The surface this nanobody covers is mostly helical, with aromatic and aliphatic side chains at its center and charged ones, largely acidic, around the rim. It belongs to a DUF2281 domain-containing protein from unclassified Candidatus Peregrinibacteria.

Target sequence: MTDDNHSHENLETLAAKLPKGVEREELDAYAQFMVDVMHGKESTITDDIKEKVEGQKEQFPEVWGYIEEKMCVLRKGDFQ

Starting nanobody: EVQLVESGGGLVQAGGSLRLSCVASGITIGKSLMAWYRQPPGNERDWVATIASFTTLYADSVKGRFTVSRDNAKNTLYLQMNSLEPEDTATYYCWDYNRKIWGQGTLVTVSS

Computed backbone of the complex, before any changes:
Amino acid sequence: MTDDNHSHENLETLAAKLPKGVEREELDAYAQFMVDVMHGKESTITDDIKEKVEGQKEQFPEVWGYIEEKMCVLRKGDFQ
Amino acid sequence: EVQLVESGGGLVQAGGSLRLSCVASGITIGKSLMAWYRQPPGNERDWVATIASFTTLYADSVKGRFTVSRDNAKNTLYLQMNSLEPEDTATYYCWDYNRKIWGQGTLVTVSS
């Protein structure tokens, strides 16, 4: 049984690495926002946002490490 | 109790500027993902801008003209609107993604 233990432990570990001033609660909402974008619920959001996200991953790797893992957890919840 | 209150709307001529404010209570605005939306008369709400501690995002229609910002000490979200056009006429709302709470809105009317 290797499934959900990895995701929960990864989020706690990733949260501990977040820069000062970046709150976990904010990133949880941002992850949900990004999932909604991928599902077309925020259709007014453009391809320019995707390019900005790629730059952010380079500038804020710890932030995006958390966001991406949270998005993965949220997508698994959608299948269950 | 969480509450968001917008202000600063009014009548302005095309090319003019306005600054909207959204004062929050019952939450710490700097810990939430916040946004501005607008609802033109007779239309659905449209996304305008989103702000987080690490980024800001804008709809193409307002990019370069509008700036979202916040003052965490005052627990207030701002929208600076420059080079206003008649198509910007709408009721503007602040939105808290975490709590899923809307403000009451502030009306902006841009005349030609």

All structures and binding effects here are computed predictions, not laboratory measurements. Residues are numbered sequentially along each chain, without an antibody numbering scheme. Each step mutates the parent sequence, meaning the best binder so far, and only improvements carry forward.

## Step 1: Two loops at once

Problem: What do S53Y and F54W in CDR2 do alongside Y97D in CDR3?

Solution: The trio is predicted to strongly destabilize the complex. In the parent sequence, Ser53 hydrogen-bonds to target Glu26, Phe54 nestles among target Leu27, Tyr30, Val63 and Ile67, and Tyr97 meets target Phe33. The mutant cannot be placed reliably, and no single mutation can be blamed.

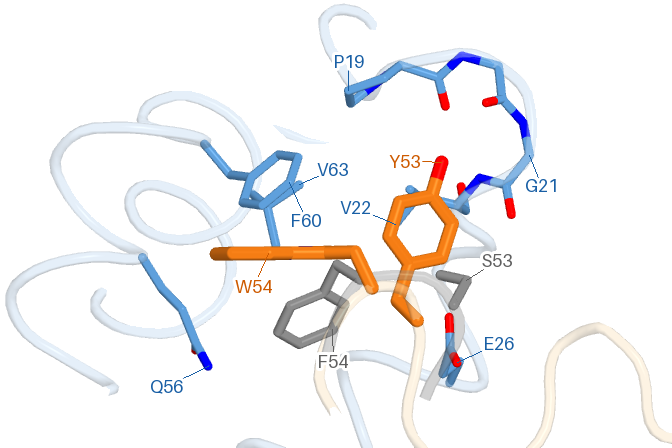
F54W and S53Y overlaid on the parent pose, with old side chains gray, new ones orange and target residues, including Glu26 and Val63, blue. Dashes in these pictures mark polar contacts in a single prediction; the text goes by what most predictions agree on, which may be fewer bonds.

## Step 2: Lysine at 52

Problem: Does A52K suit this acidic surface?

Solution: A52K is predicted to destabilize the complex severely. Binder Ala52 rests against target Glu26, so a positive charge looks complementary, yet no dependable pose emerges. There is probably too little room for lysine.

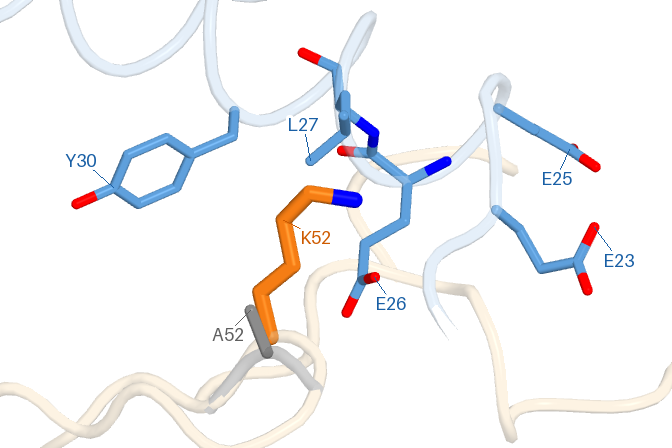
A52K overlaid on the parent pose, near target Glu26 and Tyr30.

## Step 3: Opposite charges

Problem: How do T50R and N98D fare together?

Solution: The model predicts a large destabilization. Binder Thr50 originally grazes target Phe33, while binder Asn98 hydrogen-bonds to the backbone of target Glu25. Where the new charges would sit is uncertain.

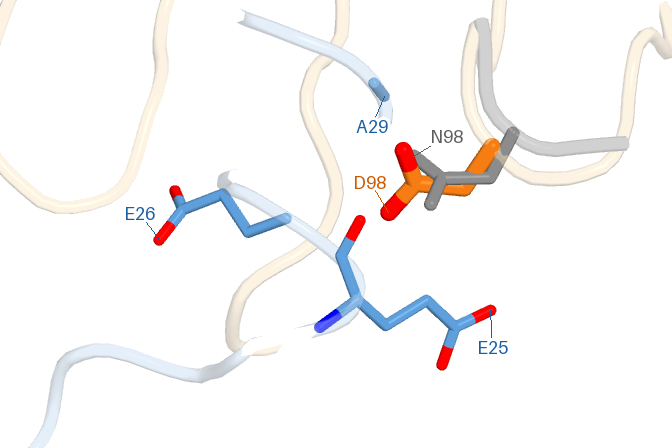
N98D overlaid on the parent pose, near target Glu25 and Ala29.

## Step 4: Aspartate at 98

Problem: What does N98D do alone?

Solution: It is predicted to destabilize the complex, though less than with T50R. The hydrogen bond to target Glu25 gives way to two neighboring negative charges. Aspartate lacks asparagine's donor group, a loss that seems to outweigh a new salt bridge from binder Lys31 to target Glu23.

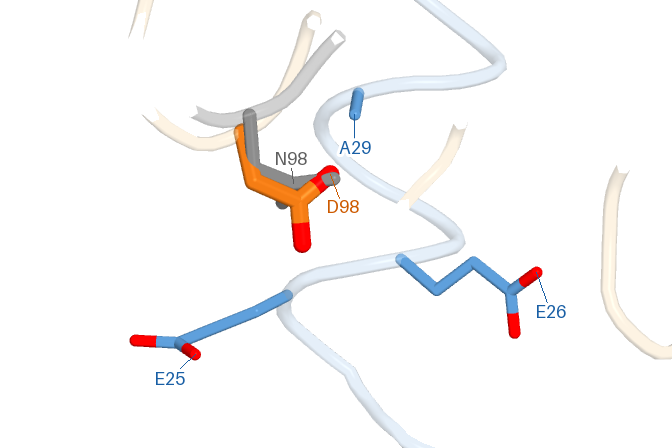
N98D beside target Glu25, Glu26 and Ala29.

## Step 5: Neighbors in CDR3

Problem: What about Y97I with N98R?

Solution: This pair is predicted to destabilize the complex. It replaces the ring touching target Phe33 and the amide bonded to target Glu25. Arginine could in principle pair with that glutamate, but no trustworthy pose supports this.

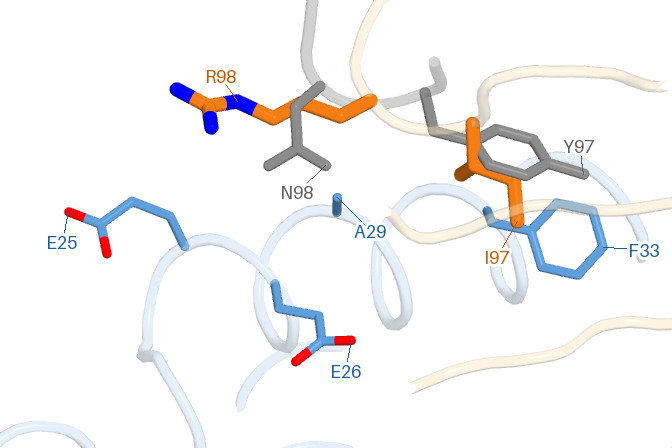
Y97I and N98R with target Glu25 and Phe33.

## Step 6: Threonine, leucine and glycine

Problem: How does the binder respond to S53T, F54L and R99G?

Solution: Strong destabilization is predicted, with no clear binding pose. The mutations add a branch beside target Glu26, take the aromatic ring out of a hydrophobic pocket and remove binder Arg99's salt bridge to target Glu25. Any of these could contribute.

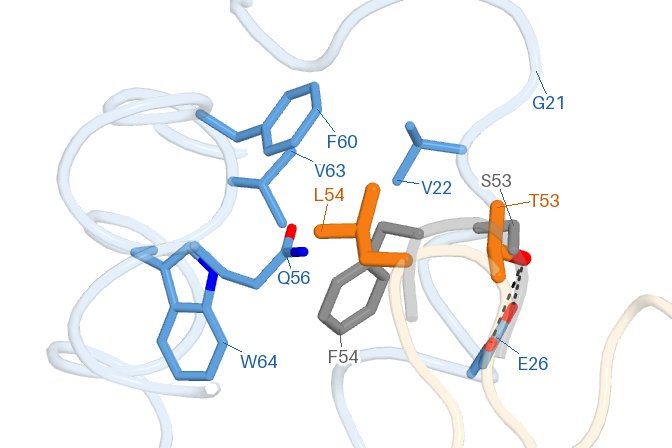
F54L and S53T with target Glu26, Phe60 and Val63.

## Step 7: A ring at 98

Problem: What happens with N98F?

Solution: N98F is predicted to destabilize the complex. The ring lies against target Glu25 and Ala29, and packing grows elsewhere. That apparently cannot repay the lost hydrogen bonds from binder Asn98 to target Glu25 and from binder Lys31 to target Glu26.

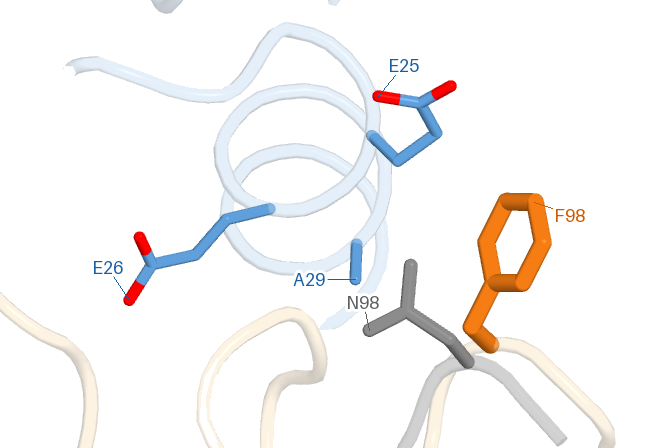
N98F beside target Glu25 and Ala29.

## Step 8: Proline and phenylalanine

Problem: What follows from L33P plus S53F?

Solution: The complex is predicted to be much less stable, and its geometry is unresolved. Binder Leu33 normally covers target Ala29, Tyr30 and Phe33. Proline may distort that stretch of CDR1, while phenylalanine cannot reproduce serine's side-chain hydrogen bond to target Glu26.

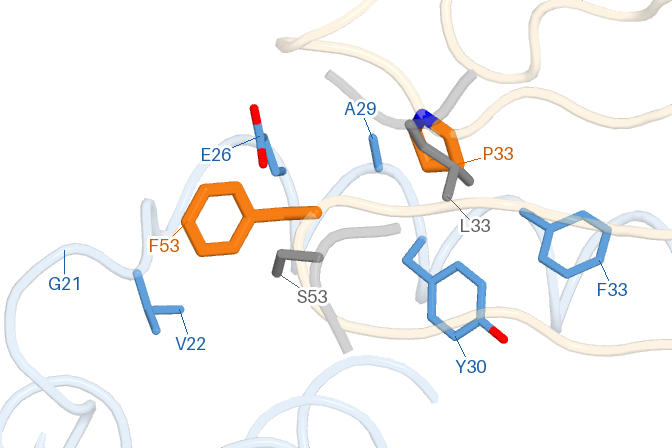
L33P and S53F with target Glu26, Tyr30 and Phe33.

## Step 9: Larger residues in CDR2

Problem: How do A52R and T56Y affect binding?

Solution: They are predicted to destabilize the complex greatly. In the parent sequence, Ala52 touches target Glu26 and the Thr56 backbone bonds to target Lys52. The mutant has no reliable pose. Crowding at 52 would fit step 2, although T56Y may share responsibility.

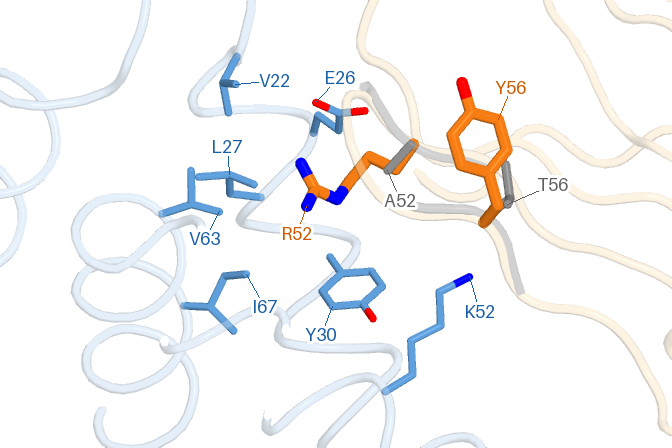
A52R and T56Y overlaid on the parent pose, near target Glu26, Tyr30 and Lys52.

## Step 10: Positions 32 and 57

Problem: What comes of S32T with L57W?

Solution: Destabilization is the prediction. Binder position 32 only brushes target Glu26 either way. Binder Leu57 reaches target Tyr30, Phe33, Ile49 and Lys52, whereas tryptophan keeps just Ile49, suggesting that the broad ring fits poorly.

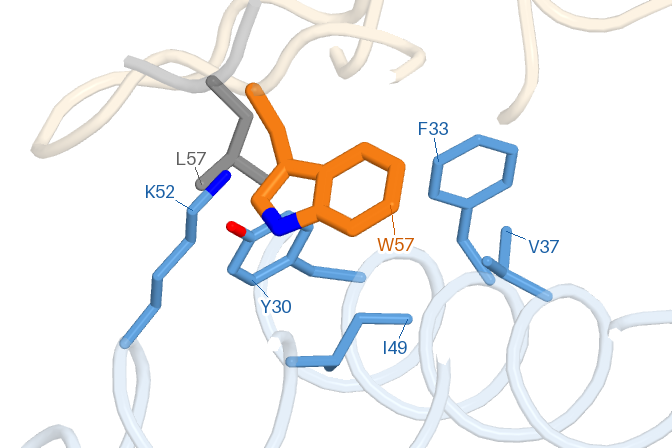
L57W with target Tyr30, Phe33, Ile49 and Lys52.

## Step 11: Two tyrosines

Problem: What is the effect of K31Y and F54Y?

Solution: They are predicted to destabilize the complex sharply, leaving its pose uncertain. Binder Lys31 originally leans on target Glu23 and shares a backbone hydrogen bond with target Glu26. Disturbing it could be costly, as could burying a hydroxyl in the greasy pocket around binder position 54.

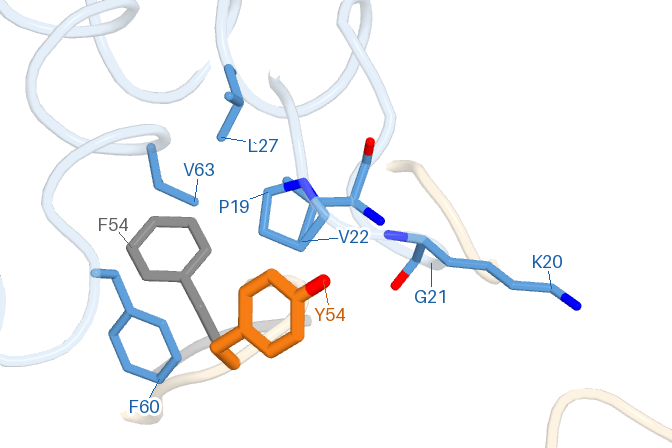
F54Y overlaid on the parent pose, near target Leu27, Phe60 and Val63.

## Step 12: Leucine at 98

Problem: How does the aliphatic substitution N98L fare?

Solution: N98L is predicted to destabilize the complex. Leucine touches target Glu25 without bonding to its backbone, and binder Phe54 loses target Ile67. Aspartate, phenylalanine and leucine all forfeit the same hydrogen bond, making it the likely common cause.

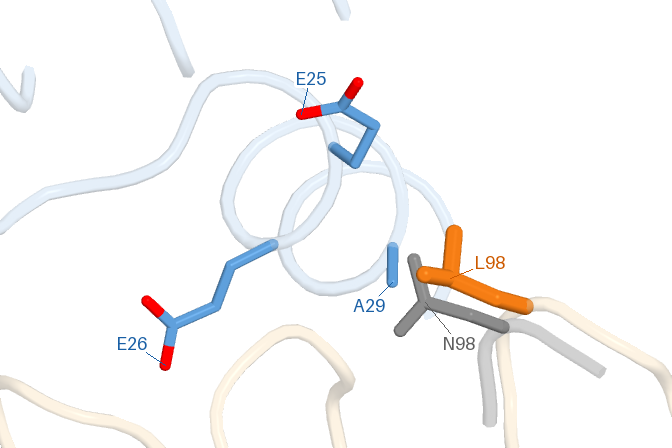
N98L beside target Glu25, Glu26 and Ala29.

## Step 13: Positions 34, 55 and 56

Problem: What do M34K, T55L and T56V do together?

Solution: They are predicted to stabilize the complex, and all three enter the parent sequence. Binder Leu55 gives up threonine's hydrogen bond to target Gln56 but still touches that residue and Tyr30, and now reaches Phe60. The backbone bond from binder position 56 moves from target Lys52 to Gln56, while binder position 34 makes no lasting contact before or after.

Elsewhere, binder Thr50 and Ala52 settle against target Phe33 and Tyr30, though binder Ser53 loses its side-chain bond to target Glu26. Broader hydrophobic contact may explain the gain, but no mutation is isolated.

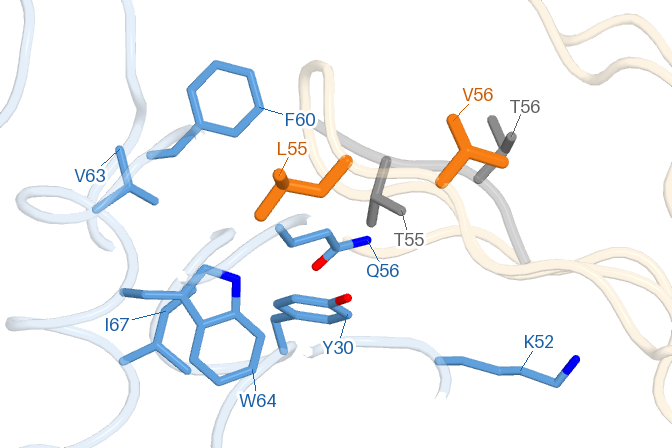
T55L and T56V with target Tyr30, Lys52, Gln56 and Phe60.

## Step 14: Proline and arginine

Problem: How does the new parent sequence take L57P and Y97R?

Solution: A large destabilization is predicted, without a credible pose. Binder Leu57 had contacted target Tyr30, Ile49, Lys52 and Val53, while binder Tyr97 touched target Gln32 and Phe33 and bonded to Asp36. Proline may sacrifice both packing and backbone shape.

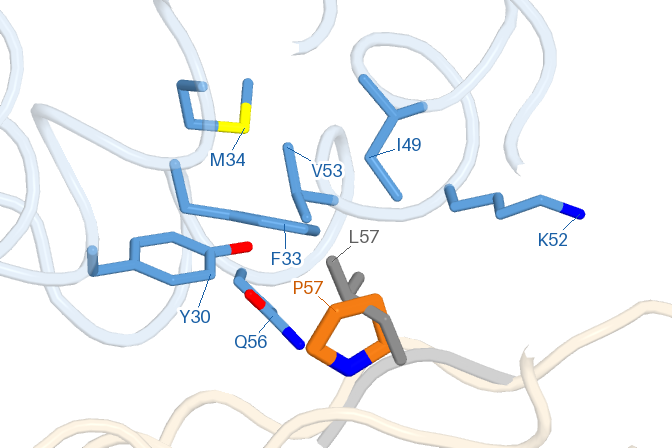
L57P with target Tyr30, Ile49, Lys52 and Val53.

## Step 15: Amide and indole

Problem: What results from S53N and Y97W?

Solution: The pair is predicted to destabilize the complex. Binder Asn53 adds contact with target Val22 and hydrogen bonds to Glu23 and Glu26. Binder Trp97 touches target Phe33 and Glu42 but drops the bond to Asp36. That loss may matter, though the contacts do not clearly explain the result.

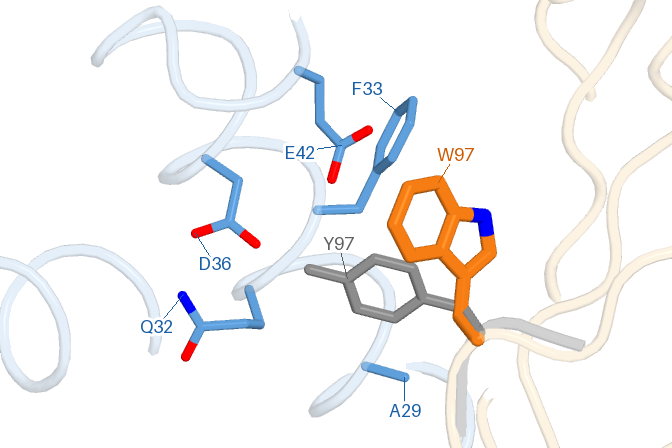
Y97W with target Phe33, Asp36 and Glu42.

## Step 16: Tyrosine and arginine

Problem: What if Y97R comes with L55Y?

Solution: This combination is predicted to stabilize the complex, and both mutations carry forward. Binder Arg97 stays against target Phe33 and forms salt bridges with Asp36 and Glu42. Binder Tyr55 keeps target Gln56 but loses Tyr30 and Phe60, while the binder's framework residues Glu44 and Arg45 engage target Thr44.

Charge pairing is a plausible contributor, although neither mutation is tested alone. The result also points toward proline as the trouble in step 14.

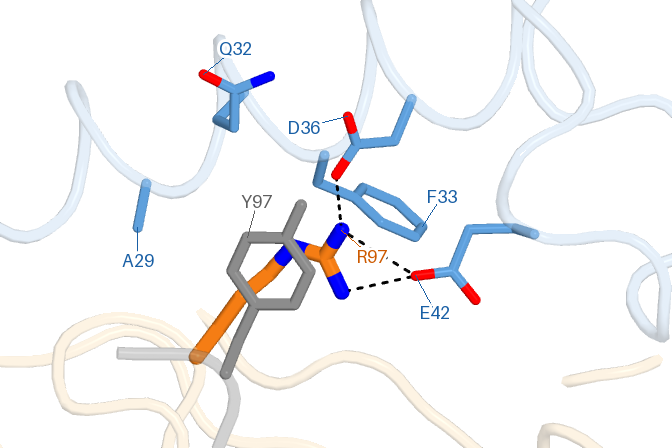
Y97R with target Phe33, Asp36 and Glu42.

## Step 17: Both ends of CDR2

Problem: Where do T50P, L57N and Y58M lead?

Solution: They are predicted to destabilize the complex heavily. In the parent sequence, Thr50 meets target Phe33, Leu57 lies against target Lys52 and Val53, and the Tyr58 backbone bonds to that same lysine. The new contacts are unknown, but proline and a polar asparagine could disrupt this packing.

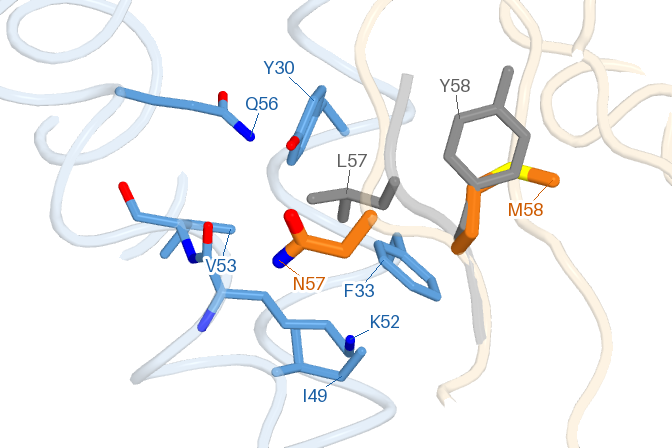
L57N and Y58M overlaid on the parent pose, near target Ile49, Lys52 and Val53.

## Step 18: Arginine in CDR1

Problem: What does I29R change?

Solution: I29R is predicted to stabilize the complex and is kept. Neither side chain holds a steady contact with the target, so the effect may be indirect. Binder Lys31 gains hydrogen bonds to target Gly21 and Glu23, perhaps through a shift in CDR1, and binder Leu57 regains target Ile49.

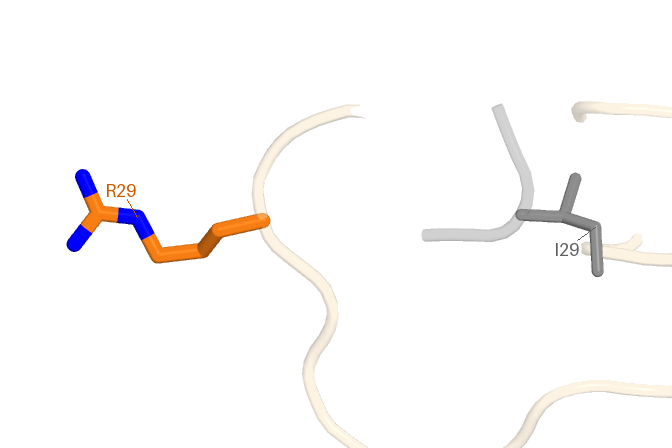
I29R with the previous binder overlaid on the new pose and no target residue near enough to draw.

## What this target wants

The best design carries I29R, M34K, T55Y, T56V and Y97R. It is predicted to form a far more stable complex than the starting nanobody, with a confidently modelled interface.

Final sequence: EVQLVESGGGLVQAGGSLRLSCVASGITRGKSLKAWYRQPPGNERDWVATIASFYVLYADSVKGRFTVSRDNAKNTLYLQMNSLEPEDTATYYCWDRNRKIWGQGTLVTVSS

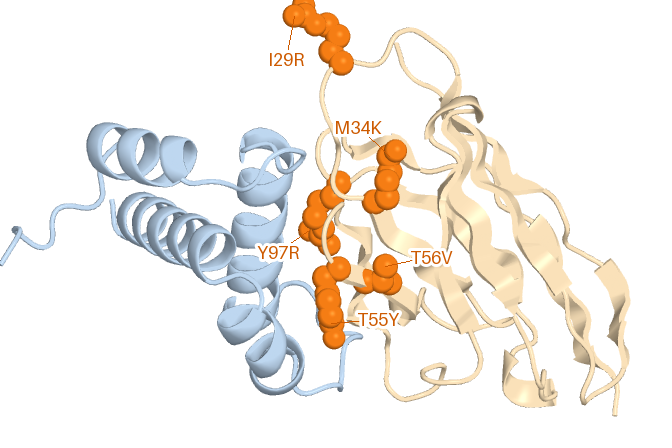
The final complex, with the target pale blue, the binder pale orange and mutated side chains as orange spheres.

The predictions favor a closely fitted hydrophobic center. Binder Leu33, Thr50 and a small Ala52 cover target Ala29, Tyr30 and Phe33. Binder Phe54 fills the pocket around target Leu27, Phe60 and Val63, while binder Trp47 and Leu57 gather around target Ile49.

At the rim, they favor specific polar partners: binder Ser53 for target Glu26, binder Asn98 for the backbone of target Glu25, and binder Arg97 for target Asp36 and Glu42. Binder position 55 accepts larger side chains, and arginine is preferred to isoleucine at 29.

They disfavor long, positive side chains at binder position 52 and acidic or hydrophobic ones at 98. With less certainty, since the mutations came in groups, they also argue against replacing binder Ser53, Phe54 or Leu57, and against proline at 33, 50 or 57.